# Substitutions in a minibinder against a Kocuria ArsR/SmtB family transcription factor

The target is an ArsR/SmtB family transcription factor from Kocuria.

Target sequence: MSTATLTHTSALSRLGHALSDDARTRILLALREAPARPSELAGALGVSKQVMSNQLACLRGCGLVTATAEGRNVWYVLAEPRLGQALGDLLELTLTLDPDCCSAEGCTCT

Starting binder sequence: NLRFKSYEEFSDFAYERVVAAMNPEVSEERLEEILRELQEAERELIEAGAGRRYMDYIRYAIRNAELFLRIKRHKREEQQ

Predicted structure:
Amino acid sequence: MSTATLTHTSALSRLGHALSDDARTRILLALREAPARPSELAGALGVSKQVMSNQLACLRGCGLVTATAEGRNVWYVLAEPRLGQALGDLLELTLTLDPDCCSAEGCTCT
Amino acid sequence: NLRFKSYEEFSDFAYERVVAAMNPEVSEERLEEILRELQEAERELIEAGAGRRYMDYIRYAIRNAELFLRIKRHKREEQQ
Repeated sequence: MSTATLTHTSALSRLGHALSDDARTRILLALREAPARPSELAGALGVSKQVMSNQLACLRGCGLVTATAEGRNVWYVLAEPRLGQALGDLLELTLTLDPDCCSAEGCTCT
Repeated sequence: NLRFKSYEEFSDFAYERVVAAMNPEVSEERLEEILRELQEAERELIEAGAGRRYMDYIRYAIRNAELFLRIKRHKREEQQ
């Protein structure tokens, strides 16, 4: 295994760690559909503004999202446009490889 | 007939425009052109019956361009 391969493995592990939290994953999935404001994300995820602020700070610190100002509004976008497509591909792969697909009782995959 | 010969060709088309729209130096006129190009591509994808992978990305690119165009116009108004 080359040094470059080990570096890529570590980077993938870092992304996997970021995605291990349900809220962070849901934020990233929402942002793959459109830029969003913190209040919109908080409403959609059913969390407080404080929780959302903390999660967005984490994602921004990891370099996965960026913030941009529009007057008094702050908009969040994916820092890398291709991240959204990568997440979509991962979702499709997961559903394809597991006939029971989800581990949770709420999964309706057949 | 779809202008993109592969998903990769489409993905490059969309990626370039998303990145260009996010560039702070992009002109308002170029942003308007980007938005028109993306909307035309969306219409072509719809007509061709393109799959979810195409449709998700083109719609994201459109919404991204719309945001940065609004930001650009707002900054112009503030300079008056």

All structures and binding outcomes here come from computation rather than experiment.

## Y7F, S11D and L67Y

In the starting binder, Tyr7 hydrogen-bonds to target Gln85, Ser11 grazes target Arg82, and Leu67 rests against target Pro35 and Trp75. When Y7F, S11D and L67Y are introduced, predicted binding is weakened relative to the parent, the best design so far. No reliable pose emerges. Removing the Tyr7 hydroxyl may contribute.

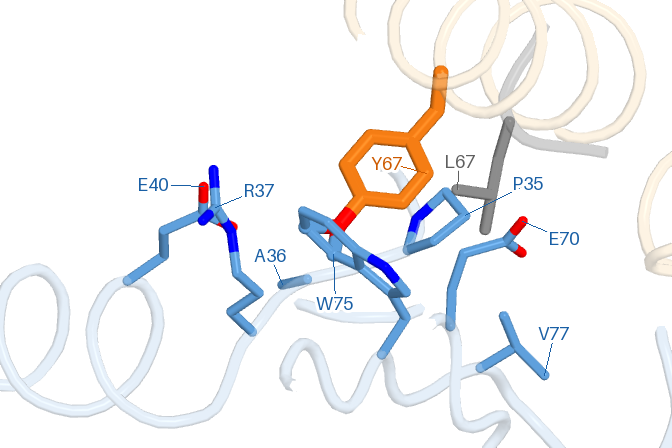
L67Y near target Pro35, Trp75 and Val77, with the old side chain gray, the new one orange and target residues blue. Here and below, any dashes link polar atoms that lie close in one sampled model; the discussion ignores those that don't recur across predictions.

## Y57F, N64I and H74R

Binder Tyr57 lies against target Gln85, Asn64 skims target Pro35 and Val77, and His74 just reaches target Gly71. The Y57F/N64I/H74R variant is predicted to bind more avidly than the parent, and it is carried forward.

Phe57 keeps the Gln85 contact, Ile64 settles onto Pro35 and Val77, and Arg74 meets target Glu70 and Gly71. Binder Ser11 gains a hydrogen bond to target Arg82, while Asp56 loses its salt bridge to target Arg32. Better nonpolar coverage and a positive charge near Glu70 plausibly help.

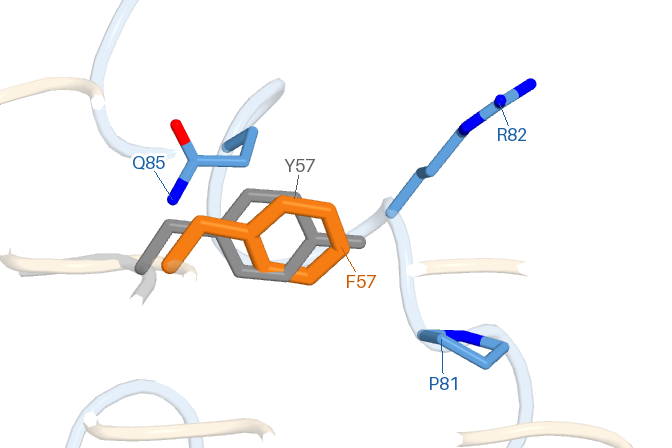
Y57F beside target Pro81, Arg82 and Gln85.

## Y15K, V18M and F57W

Binder Tyr15 covers target Pro81 and Arg82, Val18 also touches Pro81, and Phe57 contacts target Gln85. After Y15K, V18M and F57W, the binder is expected to show a large loss in affinity. Its placement becomes uncertain. Lysine may be repelled by Arg82, and the two enlarged side chains may crowd the site.

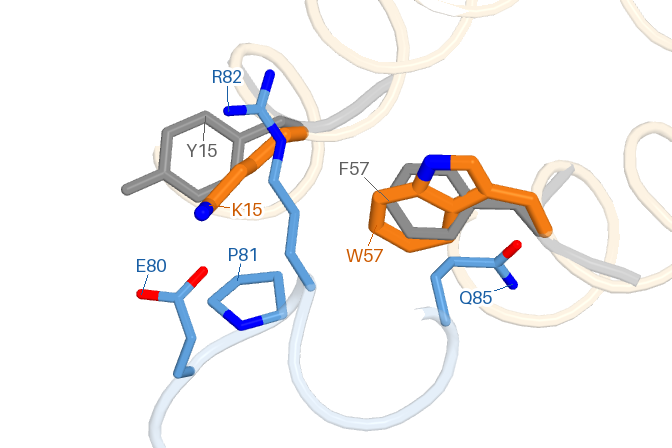
Y15K and F57W overlaid on the parent's pose, near target Glu80, Pro81, Arg82 and Gln85.

## Y15W, R63L and R70N

Besides Tyr15 on target Pro81 and Arg82, this set alters binder Arg63, which touches target Ala34, and Arg70, which forms a salt bridge with target Glu70. Applied to the parent, Y15W, R63L and R70N strongly disfavor predicted binding. No dependable complex is obtained. Asparagine cannot replace the ion pair, and tryptophan may fit the tyrosine site poorly.

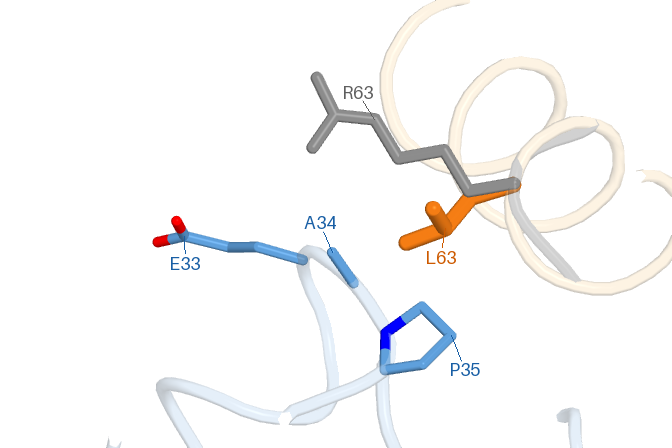
R63L overlaid on the parent's pose, near target Glu33, Ala34 and Pro35.

## Y15Q and V19L

Binder Val19 lies at the edge of target Pro81, which Tyr15 covers along with target Arg82. Y15Q and V19L, when placed in the parent, shift modelled binding unfavorably. The binder adopts a different pose: Gln15 hydrogen-bonds to the backbone of target Ala30 and touches target Ala34, while Leu19 meets target Ala44. The move suggests that the tyrosine ring helps position the first helix.

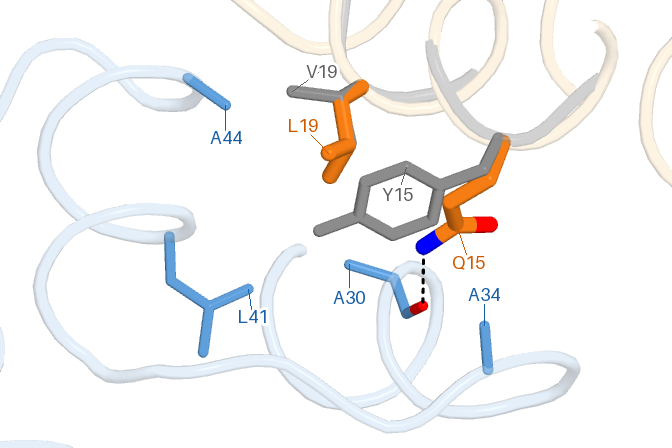
Y15Q and V19L near target Ala30, Ala34, Leu41 and Ala44, with the parent overlaid on the new pose.

## D56Q and R74Y

Binder Asp56 makes marginal contact with target Gln85, and Arg74 lies against target Glu70 and Gly71. With D56Q and R74Y introduced, predicted binding is greatly weakened. The variant has no trustworthy pose. Loss of positive charge beside Glu70 is one possible cause.

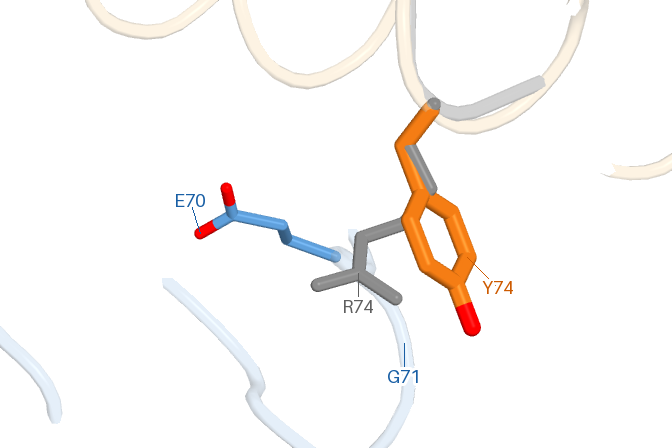
R74Y overlaid on the parent's pose, near target Glu70 and Gly71.

## V19I, F57L and I71T

Binder Val19 brushes target Pro81, Phe57 touches target Gln85, and Ile71 sits on target Thr68 and Glu70. The V19I/F57L/I71T variant is predicted to bind less avidly than the parent.

Ile19 makes fuller contact with Pro81, but Leu57 has no stable partner and Thr71 only skims the target strand. The binder's Ser11 hydrogen bond to target Arg82 and Arg53 salt bridge to target Asp89 also disappear. The smaller side chains probably leave the interface underfilled.

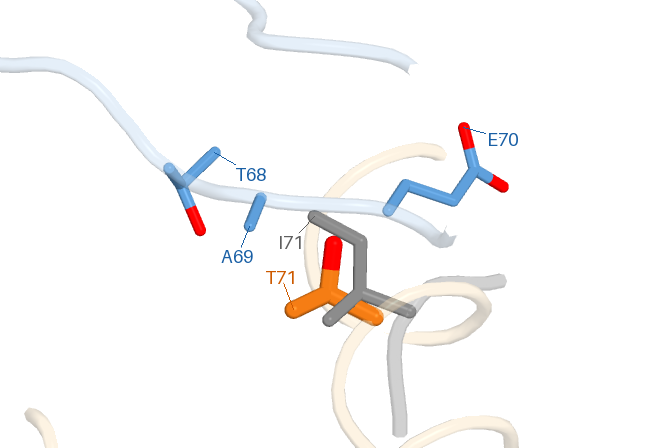
I71T beside target Thr68, Ala69 and Glu70.

## L67F and F68Y

Binder Leu67 contacts target Pro35 and Trp75, and Phe68 contacts target Thr68. After L67F and F68Y, the binder is expected to show a gain in affinity, and this variant becomes the parent.

Phe67 spans Pro35, Thr68 and Trp75, whereas Tyr68 only grazes target Thr66, Thr68 and Val77. Binder Tyr15 and Met22 gain contacts with target Glu80 and Ala79, respectively, and Arg74 forms a salt bridge with target Glu70, although Ile64 leaves Val77. A phenyl ring may cover this largely nonpolar patch better than leucine does.

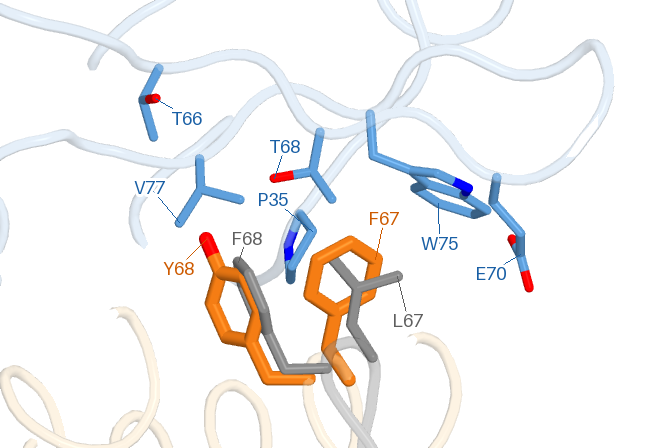
L67F and F68Y near target Pro35, Thr66, Thr68, Glu70, Trp75 and Val77.

## Y68F and I71L

Binder Tyr68 lightly touches target Thr66, Thr68 and Val77, while Ile71 rests on target Thr68 and Glu70. Applied to the parent, Y68F and I71L strongly disfavor computed binding.

Phe68 remains peripheral and Leu71 keeps only Glu70. Binder Phe67 also loses Thr68, and the Tyr15 and Met22 packing against target Glu80 and Ala79 is lost. Isoleucine's branching may suit the strand better, though the missing hydroxyl could also matter.

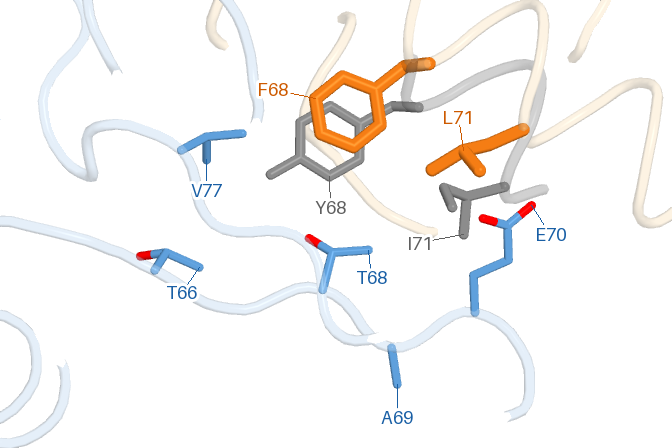
I71L and Y68F near target Thr66, Thr68, Ala69, Glu70 and Val77.

## Y15F and V19I

Binder Tyr15 now hydrogen-bonds to target Glu80 and lies across target Glu80, Pro81 and Arg82, with Val19 also on Pro81. Y15F and V19I shift predicted binding sharply for the worse. No convincing pose is found. Phenylalanine keeps the ring but lacks the hydroxyl, which suggests that the hydrogen bond matters, although Ile19 may share responsibility.

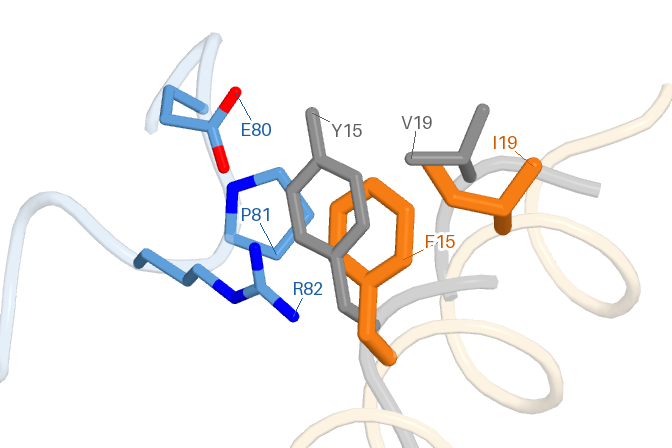
Y15F and V19I near target Glu80, Pro81 and Arg82.

## R53Y and R70K

Binder Arg53 makes a backbone hydrogen bond with target Gln85 and a salt bridge with target Asp89, while Arg70 pairs with target Glu70. When R53Y and R70K are introduced, modelled binding is weakened.

Tyr53 keeps the Gln85 bond and hydrogen-bonds to Asp89, but Lys70 finds no lasting contact. Binder Phe67 and Ile71 both leave target Thr68. Losing two ion pairs is a likely cause, and positive charge alone appears insufficient at binder position 70.

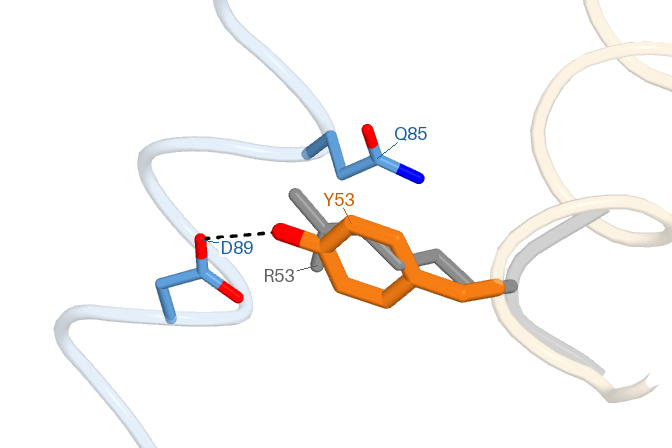
R53Y beside target Gln85 and Asp89.

## I58V, A61S and E66K

Binder Ile58, Ala61 and Glu66 have no persistent contact with the target. The I58V/A61S/E66K variant is expected to bind more avidly than the parent, and it is carried forward.

The new residues also stay off the target. Elsewhere, binder Ser11 gains a backbone hydrogen bond with target Arg82, Met22 reaches target Pro81, and Phe67 reaches target Val77. A small adjustment of the helices is possible, but the contacts do not reveal how the substitutions act.

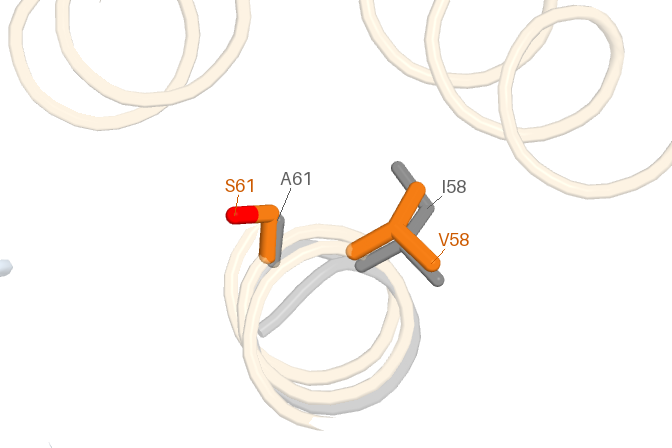
I58V and A61S, with no target residue close enough to be drawn.

## D12Y, R63H and R70N

Binder Asp12 and Arg70 form salt bridges with target Arg82 and Glu70, respectively, and Arg63 hydrogen-bonds to the backbone of target Glu33. After D12Y, R63H and R70N, a large loss in affinity is expected. The complex cannot be modelled with confidence, plausibly because salt bridges are removed from both interface helices.

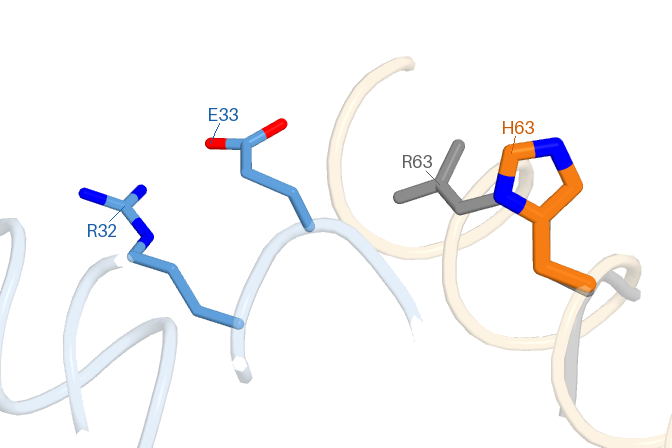
R63H near target Arg32 and Glu33.

## M22L, Y60W and R74Y

Binder Met22 touches target Ala79 and Pro81, Tyr60 lies against target Arg32 and Pro81, and Arg74 pairs with target Glu70. Together, M22L, Y60W and R74Y strongly disfavor predicted binding.

Trp60 and Tyr74 add hydrogen bonds to the backbone of target Arg32 and Gly71, respectively. However, Leu22 loses Ala79, the Arg74 salt bridge is gone, and binder Ser11 and Arg53 lose their backbone hydrogen bonds. The new bonds apparently fail to offset these losses.

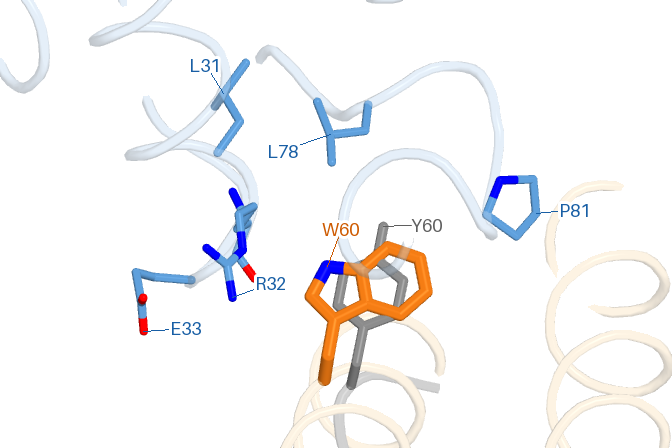
Y60W near target Leu31, Arg32, Glu33, Leu78 and Pro81.

## R53Y, R63A and E78P

Binder Arg53 engages target Gln85 and Asp89, Arg63 bonds to the backbone of target Glu33, and Glu78 grazes target Gly71. R53Y, R63A and E78P, when placed in the parent, shift computed binding unfavorably.

Tyr53 again replaces the Asp89 salt bridge with a hydrogen bond. Ala63 touches target Ala34 but loses the Glu33 bond, and Pro78 has no steady partner. Both arginines' polar contacts may be missed, and proline may disturb the helix end.

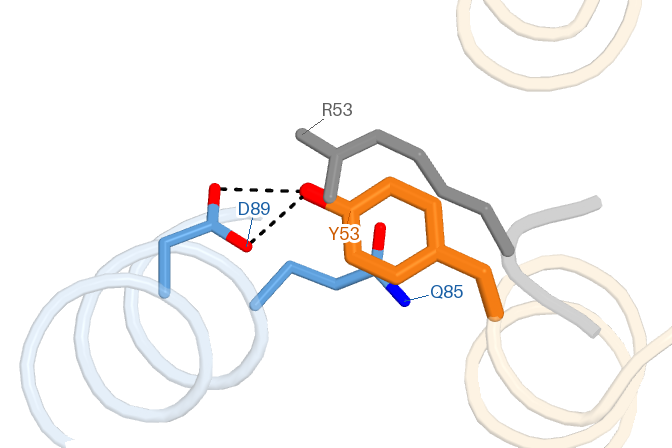
R53Y near target Gln85 and Asp89.

## Y15E, M22H and Y60F

Binder Tyr15, Met22 and Tyr60 surround target Pro81, and between them also contact target Arg32, Ala79, Glu80 and Arg82. With Y15E, M22H and Y60F introduced, predicted binding is greatly weakened.

Glu15 forms a salt bridge with Arg82 but loses Glu80, His22 only brushes target Thr66, and Phe60 loses Arg32. The new ion pair seems a poor exchange for these contacts, particularly with a negative charge placed near Glu80.

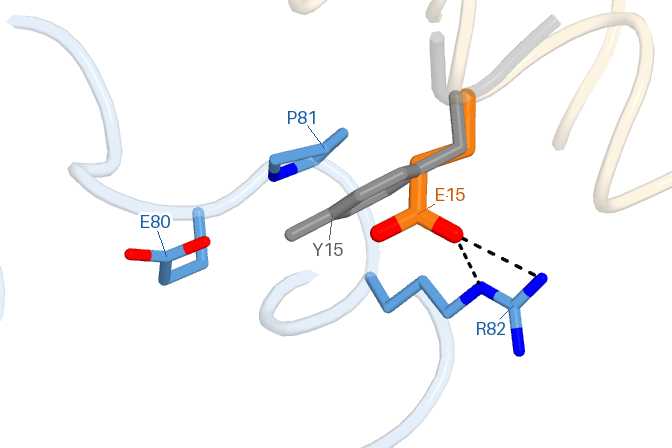
Y15E beside target Glu80, Pro81 and Arg82.

## N1S and A20E

Neither binder Asn1, at the chain's start, nor Ala20, in the first helix, consistently touches the target. The N1S/A20E variant is predicted to bind about as well as the parent, which is retained. Both new residues remain outside the interface, probably explaining the tolerance, although binder Met22 loses contact with target Pro81.

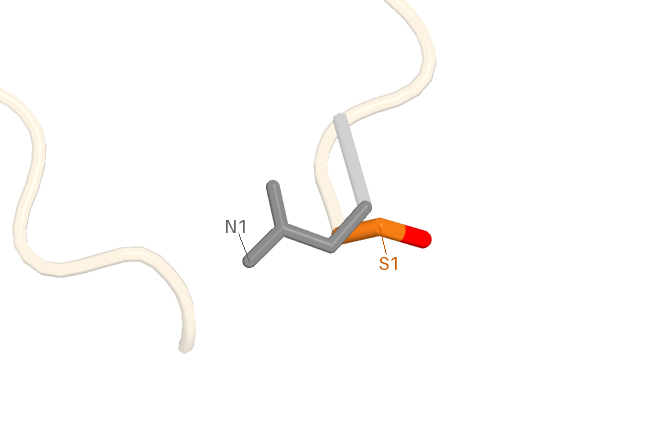
N1S, with no target residue close enough to be drawn.

## The resulting design

The best design carries Y57F, I58V, A61S, N64I, E66K, L67F, F68Y and H74R. Its interface is modelled with confidence, and it is predicted to bind far better than the starting binder.

Final binder sequence: NLRFKSYEEFSDFAYERVVAAMNPEVSEERLEEILRELQEAERELIEAGAGRRYMDFVRYSIRIAKFYLRIKRRKREEQQ

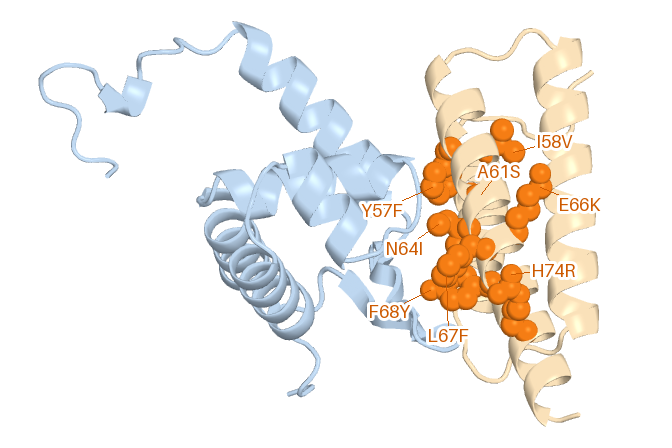
The final complex, with the target pale blue, the binder pale orange and side chains that differ from the start as orange spheres.

## What the target asks of a binder

No substitution is tested alone, so preferences at individual positions are inferences. Around target Pro81, the predictions favor binder Tyr15, which offers both a ring and a hydrogen bond to target Glu80, supported by Val18, Met22 and Tyr60. They also favor nonpolar coverage of target Pro35, Thr68, Trp75 and Val77 by binder Ile64, Phe67 and Ile71, with tyrosine alongside at binder position 68.

The favored charges complement the target's: binder Asp12 faces target Arg82, Arg53 faces target Asp89, and Arg70 and Arg74 face target Glu70. Binder Tyr7, Ser11 and Arg63 add hydrogen bonds to target Gln85, Arg82 and Glu33, respectively.

The predictions argue against replacing binder Tyr15, even with another aromatic residue, against exchanging the interface arginines, and against leucine or threonine at binder position 71. Positions off the interface remain worth varying, since changes there can also improve predicted binding.